Interviewer: Which surface of the target does this binder cover?

Designer: It lies along an exposed strand near the N-terminus of Rpo11, a subunit of archaeal DNA-directed RNA polymerase. The binder is a nanobody, numbered sequentially like the target. All structures and binding outcomes here are computed, and none is measured.

Interviewer: The target is: MKIQVLNHDKNVLEFKMIGERHTLPQLLKTELLANSEVEFVSYKLEHPLDNDSSFILKTKKTDPKKVLIETCKDIIKDLDNFEAAVKSLK

The starting nanobody is: QVQLVESGGGSVQAGGSLRLSCAASGSISLLLVMGWFRQAPGKEREGVAALLTATGTTYYADSVKGRFTVSLDNAKNTVYLQMNSLKPEDTALYYCAASNILGLDPLDVGDMNYWGQGTQVTVSA

Predicted complex (target, then binder):
Amino acid sequence: MKIQVLNHDKNVLEFKMIGERHTLPQLLKTELLANSEVEFVSYKLEHPLDNDSSFILKTKKTDPKKVLIETCKDIIKDLDNFEAAVKSLK
Amino acid sequence: QVQLVESGGGSVQAGGSLRLSCAASGSISLLLVMGWFRQAPGKEREGVAALLTATGTTYYADSVKGRFTVSLDNAKNTVYLQMNSLKPEDTALYYCAASNILGLDPLDVGDMNYWGQGTQVTVSA
């Protein structure tokens, strides 16, 4: 997995997740849609057989970089909670 | 577009020191990583040292750890490579490189989108 930043304006972030198709990109899109600052988020593979996902993230007021970082932190927290639940298994 | 201009190369005896500089200009706001790569005659280009522009976190090839230091002057948009305790094996053409791509290995040659022209470092026995 690699990130390629293509454009970063006031309320728009365009980036590519290199080597990621529909697993991690779909999770990220779903979690971004839960944030009230997100006006629009979508990803696509330019061709059906591509191994890279291209994102556009538009926000209402907050810098999309901050929104994306916040979303990453939320995903990490969810995974940490899941790991803790697994560790409690006997 | 990003332009990278290296300076500071030269010849030195083993055990000596050199400091390379790389000034970056142009569309540098999208850069995620900056660093140094080298190519010795008959060998492939390899990563030497890199840093993440957002955090200043540094990465080094095992062969240069403890001897080389990469740093960034944000005010001048200049990345440096301080090379101490130089060995003949360090003789190579040294390239400054930068990218708006970042993977798990910041020293991955294939991820670098922008390259300088290179500066020769020659270390004599």
């Amino acid at each position: 997995m690699k990130i390629q930043v293509l454009n970063h304006d006031k309320n728009v972030l365009e980036f590519k997740m290199i080597g990621e198709r529909h697993t991690l990109p779909q999770l990220l899109k779903t979690e971004l849609l839960a944030n009230s600052e997100v006006e629009f988020v979508s990803y696509k593979l330019e061709h059906p057989l591509d191994n890279d996902s291209s994102f556009i993230l538009k926000t209402k007021k907050t810098d999309p970089k901050k929104v994306l970082i916040e979303t990453c932190k939320d995903i990490i927290k969810d995974l940490d909670n899941f790991e803790a639940a697994v560790k409690s298994l006997k | 577009q990003v332009q990278l201009v290296e300076s500071g190369g030269g010849s030195v005896q083993a055990g000596g020191s050199l400091r390379l500089s790389c000034a970056a200009s142009g569309s540098i706001s999208l850069l995620l990583v900056m660093g140094w790569f080298r190519q010795a005659p008959g060998k492939e280009r390899e990563g030497v040292a890199a840093l993440l522009t957002a955090t200043g976190t540094t990465y080094y090839a095992d062969s240069v750890k403890g001897r080389f230091t990469v740093s960034l002057d944000n005010a001048k948009n200049t990345v440096y490579l301080q090379m101490n305790s130089l060995k003949p094996e360090d003789t190579a053409l040294y390239y400054c490189a930068a990218s708006n791509i970042l993977g798990l290995d910041p020293l991955d040659v294939g991820d670098m989108n922008y390259w300088g022209q290179g500066t020769q470092v020659t270390v004599s026995a």

Begin with the binder replacements Leu30Asn, Gly110Glu and Asn113Thr. In CDR1, Leu30 grazes target Val5, Leu6 and His8. In CDR3, Asn113 brushes target Gln4, and Gly110 has no steady partner. True or false: binding changes very little.

Designer: False; predicted binding deteriorates, and no reliable pose emerges. Losing Leu30's hydrophobic side chain may matter, but the three changes cannot be separated.

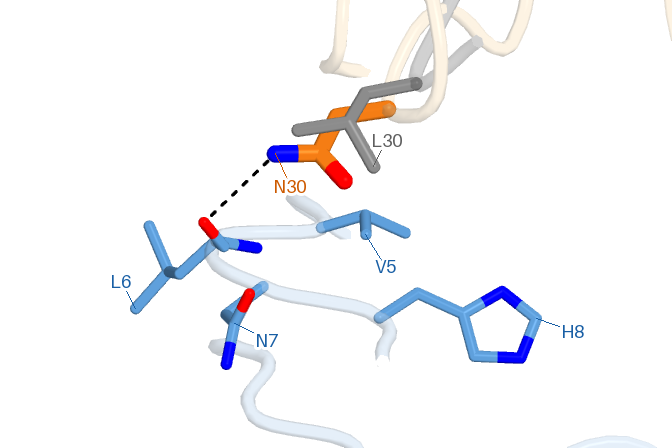
Leu30Asn beside target Val5, Leu6, Asn7 and His8, with the old side chain gray, the new one orange and target residues blue. Here and below, any dashes link polar atoms that lie close in one sampled model; the text counts only contacts that most of the models share.

Interviewer: Back on the starting design, CDR3's Leu102 bonds backbone to backbone with target Ile3, while Asp111 packs and forms a salt bridge with target Lys2. Does Leu102Val with Asp111His hold more tightly?

Designer: Seemingly not; its predicted grip loosens, leaving its placement uncertain. Histidine lacks the negative charge that complements lysine, a plausible cause.

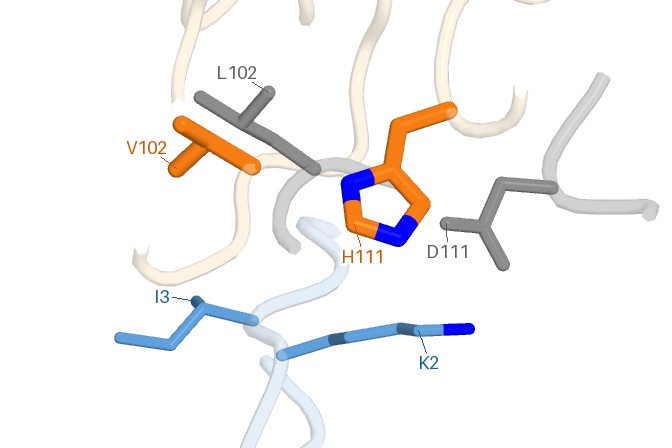
Leu102Val and Asp111His near target Lys2 and Ile3.

Interviewer: Suppose we introduce Gly56Asp in CDR2, with Gly110Glu. Neither glycine has a steady contact. What happens?

Designer: Predicted binding stays put. Neither acid finds a partner, which probably explains the indifference, although binder Ile101 stops packing on target Ile18. The starting design stays.

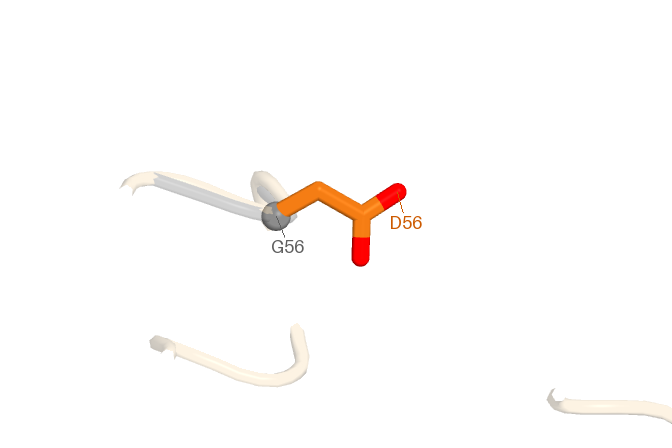
Gly56Asp, with the old binder overlaid on the new pose and no target residue close enough to draw.

Interviewer: Do Ser29Asn, Thr55Val and Gly110Glu improve or worsen binding? None of the original residues steadily touches the target.

Designer: They improve it in the model, and all three carry forward into the best design so far. Asn29 hydrogen-bonds with target His8, while Val55 and Glu110 have no steady contact. Binder Leu30 gains packing on target Val5, and Leu32 on target Ile3, though Ile101 loses target Ile18. Asparagine's amide may anchor CDR1, but its contribution is not isolated.

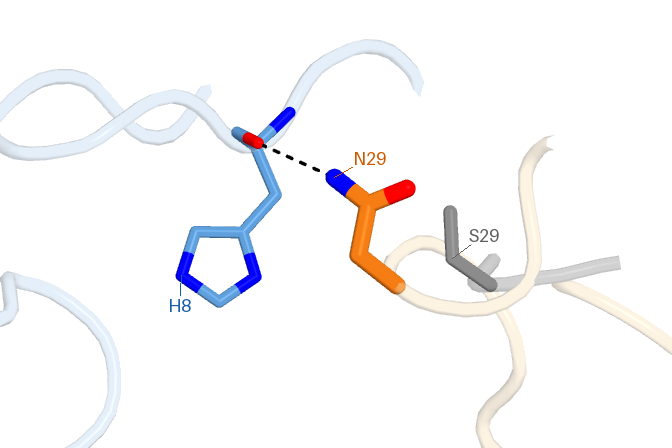
Ser29Asn beside target His8.

Interviewer: Now take Leu32Ser, Leu102Phe and Asp111Ser. Leu32 packs on target Ile3 and Val5, and the others hold target Ile3 and Lys2. True or false: little changes against the best design so far.

Designer: False; predicted binding deteriorates sharply, with no dependable pose. The serines plausibly give up both hydrophobic packing and a salt bridge.

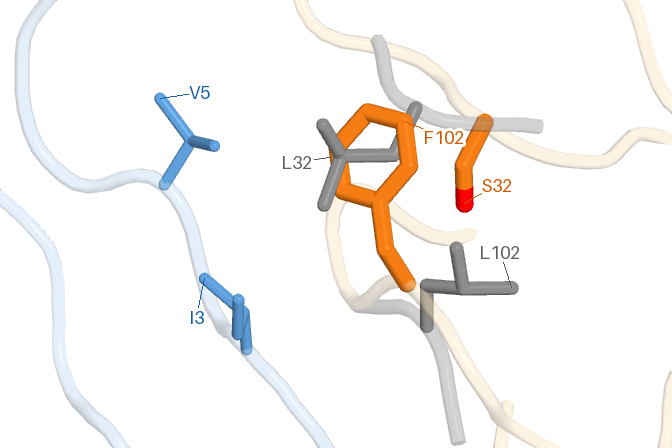
Leu102Phe and Leu32Ser near target Ile3 and Val5.

Interviewer: Leu30 packs on target Val5, Asn7 and His8, and CDR3's Asn100 hydrogen-bonds to target Val5's backbone. Does Leu30Asn with Asn100Thr hold tighter?

Designer: Seemingly not; the modelled grip is far looser and the pose unresolved. Threonine keeps a backbone but lacks asparagine's amide, so bonding may suffer along with the packing at position 30.

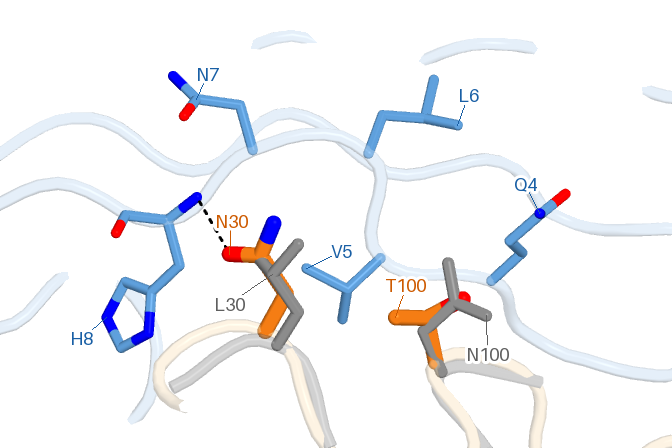
Leu30Asn and Asn100Thr along target Gln4 to His8.

Interviewer: What happens if Leu30Met and Leu102Tyr replace the leucines that meet target Val5 and Ile3, respectively?

Designer: Predicted binding decreases steeply, and the binder has no clear position. Methionine is still hydrophobic, so either leucine's shape matters or the bulky tyrosine disturbs the backbone pairing.

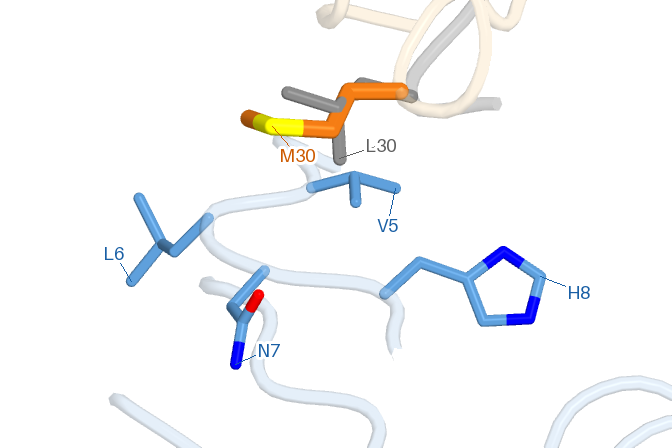
Leu30Met beside target Val5 to His8.

Interviewer: Do Leu30Arg, Ile101Pro and Asp111Ala help or hurt? Leu30 rests on target Val5, Ile101 on target Lys2 and Gln4, and Asp111 pairs with that lysine.

Designer: They hurt badly in the prediction, yielding no trustworthy complex. Proline could distort CDR3 between its two backbone anchors, and alanine cannot form the salt bridge.

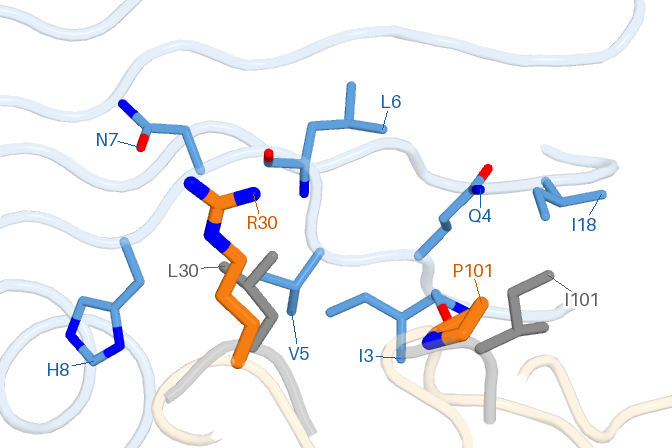
Leu30Arg and Ile101Pro overlaid on the earlier pose, near target Ile3 to His8 and Ile18.

Interviewer: Both Leu32 and Leu102 contact target Ile3, and Leu32 also meets target Val5. True or false: Leu32Ile with Leu102Tyr changes little.

Designer: False; computed binding is far weaker, without a settled pose. Leu102Tyr recurs, making it a suspect, though isoleucine's different branching could also spoil the fit.

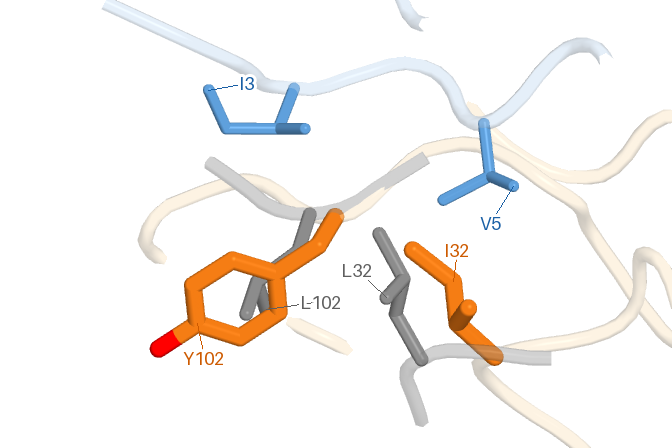
Leu32Ile and Leu102Tyr near target Ile3 and Val5.

Interviewer: Does a mutant with Asn29Tyr, Leu102Lys and Gly103Tyr hold tighter? Asn29 bonds to target His8, Leu102 to target Ile3, and Gly103 skims target Met1 and Lys2.

Designer: Seemingly not; it is predicted to hold far more loosely, in no definite orientation. Asn29's amide is gone, and the new lysine may be repelled by target Lys2.

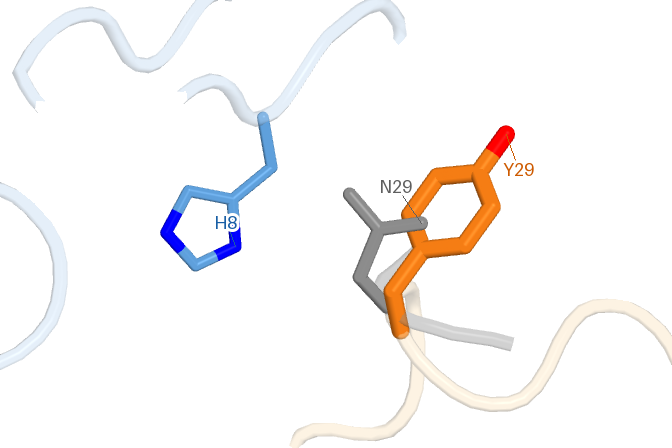
Asn29Tyr beside target His8.

Interviewer: Suppose Asn29Arg, Leu32Arg and Asp111Ala go in. The original residues meet target His8, the Ile3 and Val5 patch, and Lys2, respectively. What follows?

Designer: Expected binding falls greatly, and no convincing pose remains. Arginine is probably costly to bury against that hydrophobic patch, and the acid is lost too.

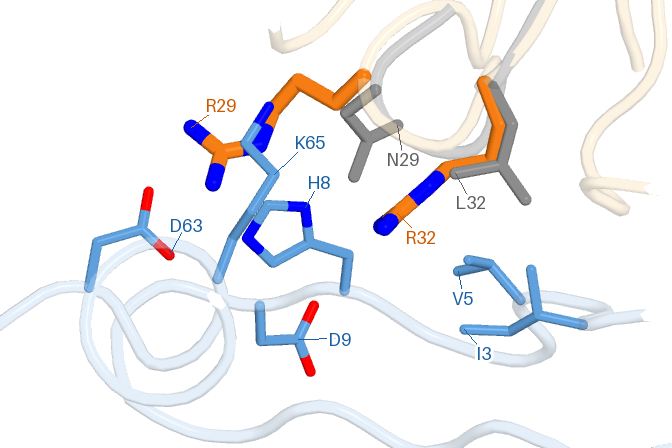
Leu32Arg and Asn29Arg overlaid on the earlier pose, near target Ile3, Val5, His8, Asp9, Asp63 and Lys65.

Interviewer: Are Asn100Trp, Leu102Tyr and Asp111Lys better or worse? These positions hold target Val5, Ile3 and Lys2, respectively.

Designer: Much worse by prediction, with no reliable docking. Large rings might crowd the paired backbones, while the charge reversal would set lysine against lysine.

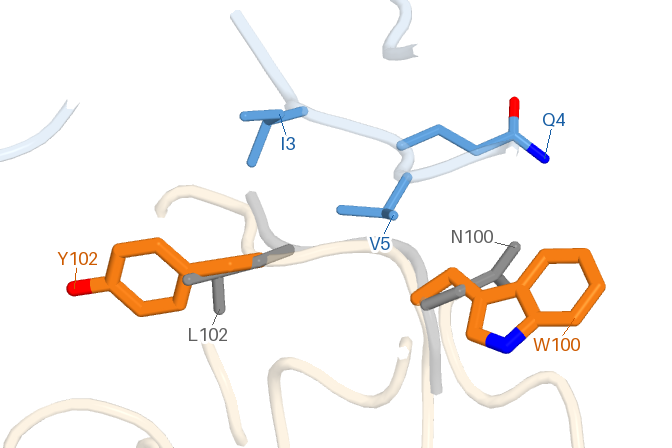
Leu102Tyr and Asn100Trp overlaid on the earlier pose, near target Ile3, Gln4 and Val5.

Interviewer: Asn100 bonds to target Val5, and Gly103 lightly touches target Met1 and Lys2. True or false: Asn100Lys with Gly103Tyr matters little.

Designer: False; modelled binding deteriorates greatly, and the arrangement is uncertain. Lysine may not reproduce asparagine's bonding, or the loop may need glycine's flexibility.

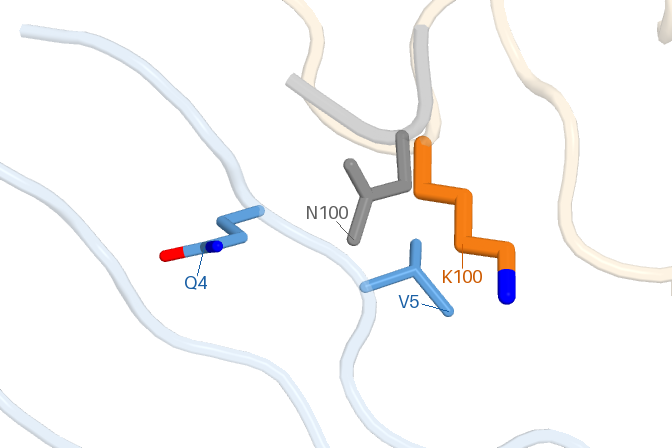
Asn100Lys overlaid on the earlier pose, beside target Gln4 and Val5.

Interviewer: Do Leu30Tyr, Gly103Glu and Asp111Tyr tighten the hold? Leu30 covers target Val5, Asn7 and His8, while the other two lie by target Lys2.

Designer: Seemingly not; the predicted hold is much weaker, with no firm pose. An acid at 103 apparently cannot offset the other changes, and may itself strain the loop.

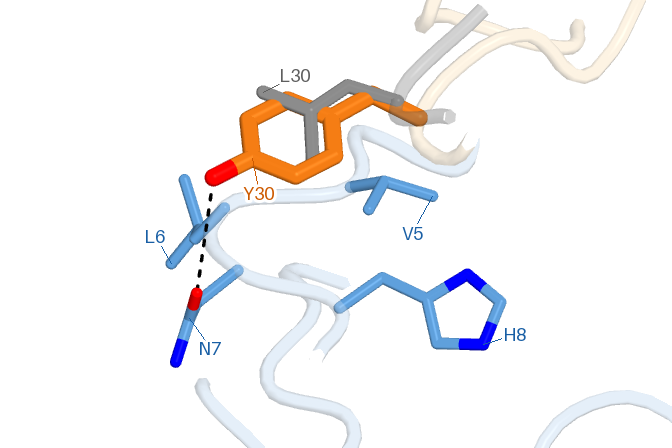
Leu30Tyr beside target Val5 to His8.

Interviewer: What happens with Leu30Phe, Leu102Phe and Asp108Tyr? The leucines meet target Val5 and Ile3, and Asp108, initially salt-bridged to target Lys2, now only brushes it.

Designer: Computed binding decreases heavily, leaving no credible pose. Phenylalanine is hydrophobic too, so shape may count, although losing an acid near Lys2 could contribute.

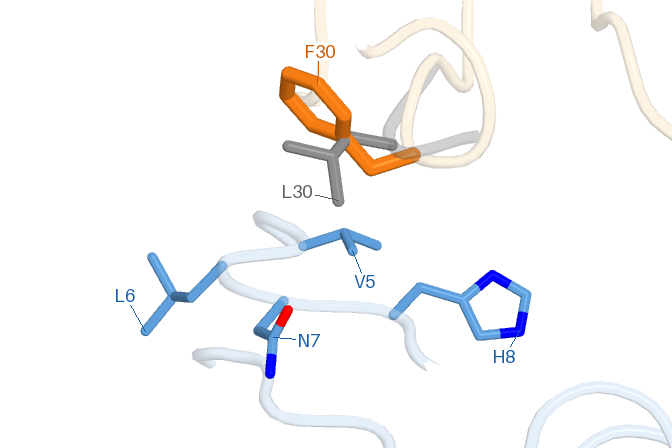
Leu30Phe beside target Val5 to His8.

Interviewer: Do Thr57Val in CDR2 and Leu104Ala in CDR3 improve or worsen things? Thr57 has no steady contact, and Leu104 grazes target Met1.

Designer: They improve predicted binding greatly, and both join the best design so far. Val57 only brushes target Lys73, and Ala104 still grazes Met1. The gains lie elsewhere, on a target helix: the backbones of binder Asn29 and Leu31 hydrogen-bond to its Lys65, and Leu32 packs on that lysine. The binder may settle differently, but the replacements' own contacts do not explain why.

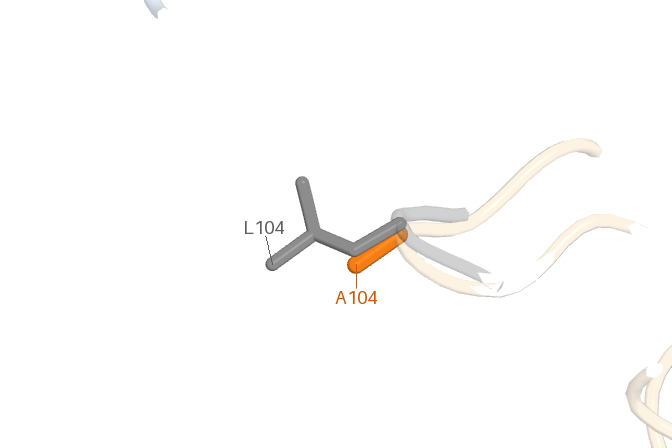
Leu104Ala, with the old binder overlaid on the new pose and no target residue close enough to draw.

Interviewer: In that design, CDR2's Leu52 brushes target Ile69, Val55 packs on target Lys66 and Ile69, and Asp111 still pairs with target Lys2. True or false: Leu52Tyr, Val55Lys and Asp111Glu change little.

Designer: False; predicted binding deteriorates sharply, with no assured pose. Lys55 would bring positive charge to a lysine-rich helix. Tyrosine's bulk or glutamate's extra length could also interfere.

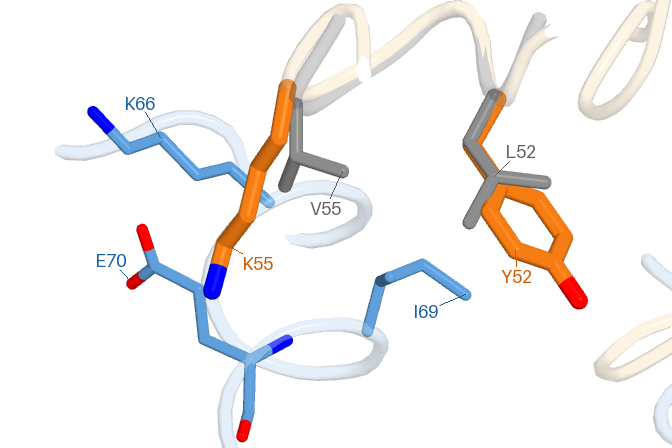
Val55Lys and Leu52Tyr overlaid on the earlier pose, near target Lys66, Ile69 and Glu70.

Interviewer: Do Thr53His, Asn100Asp and Leu102Asn give a tighter hold? Thr53 skims target Lys65, and the others bond to target Val5 and Ile3.

Designer: Seemingly not; the expected grip is far looser, and the pose is unclear. Aspartate's side chain cannot donate a hydrogen bond as asparagine's does, which may undermine the strand contact.

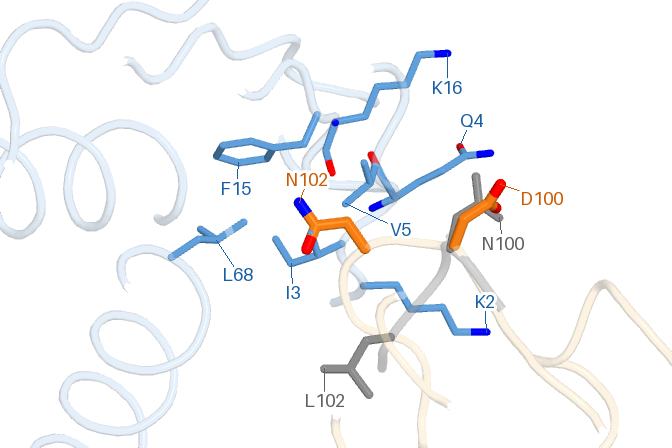
Leu102Asn and Asn100Asp overlaid on the earlier pose, near target Lys2 to Val5, Phe15, Lys16 and Leu68.

Interviewer: Which design is best overall?

Designer: The one carrying Ser29Asn, Thr55Val, Thr57Val, Leu104Ala and Gly110Glu. Its predicted binding is far better than the starting design's, with moderate confidence in the interface.

Its sequence is: QVQLVESGGGSVQAGGSLRLSCAASGSINLLLVMGWFRQAPGKEREGVAALLTAVGVTYYADSVKGRFTVSLDNAKNTVYLQMNSLKPEDTALYYCAASNILGADPLDVEDMNYWGQGTQVTVSA

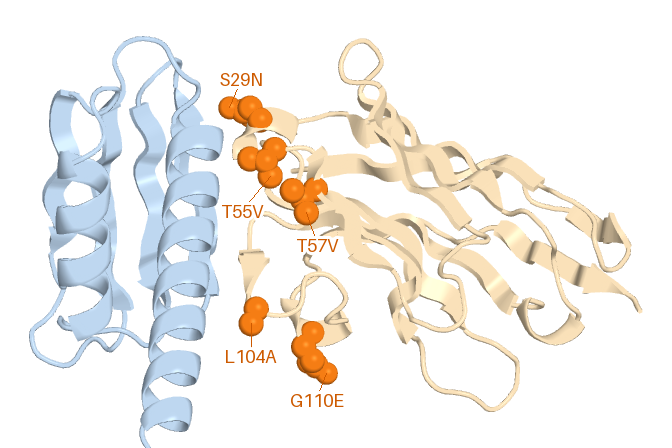
The final complex, with the target pale blue, the binder pale orange and side chains differing from the start as orange spheres.

Interviewer: What does this target want from a binder?

Designer: The predictions favor a CDR3 that pairs with the target's strand: Asn100 bonding to Val5, Leu102 to Ile3, and Ile101 packing on Lys2 and Gln4, with Asp111 supplying negative charge for Lys2. In CDR1, they favor leucines at 30 and 32 over target Val5 and its neighbours, and Asn29 by target His8. On the target's helix, Lys65 meets CDR1's backbone, while the binder's small hydrophobic Ala54 and Val55 cover Lys65, Lys66 and Ile69 between them.

They disfavor aromatic or charged substitutes for the interface leucines, replacing Asn100 or Asp111, and positive charge facing the target's lysines. Every mutant combines replacements, so each preference remains an inference.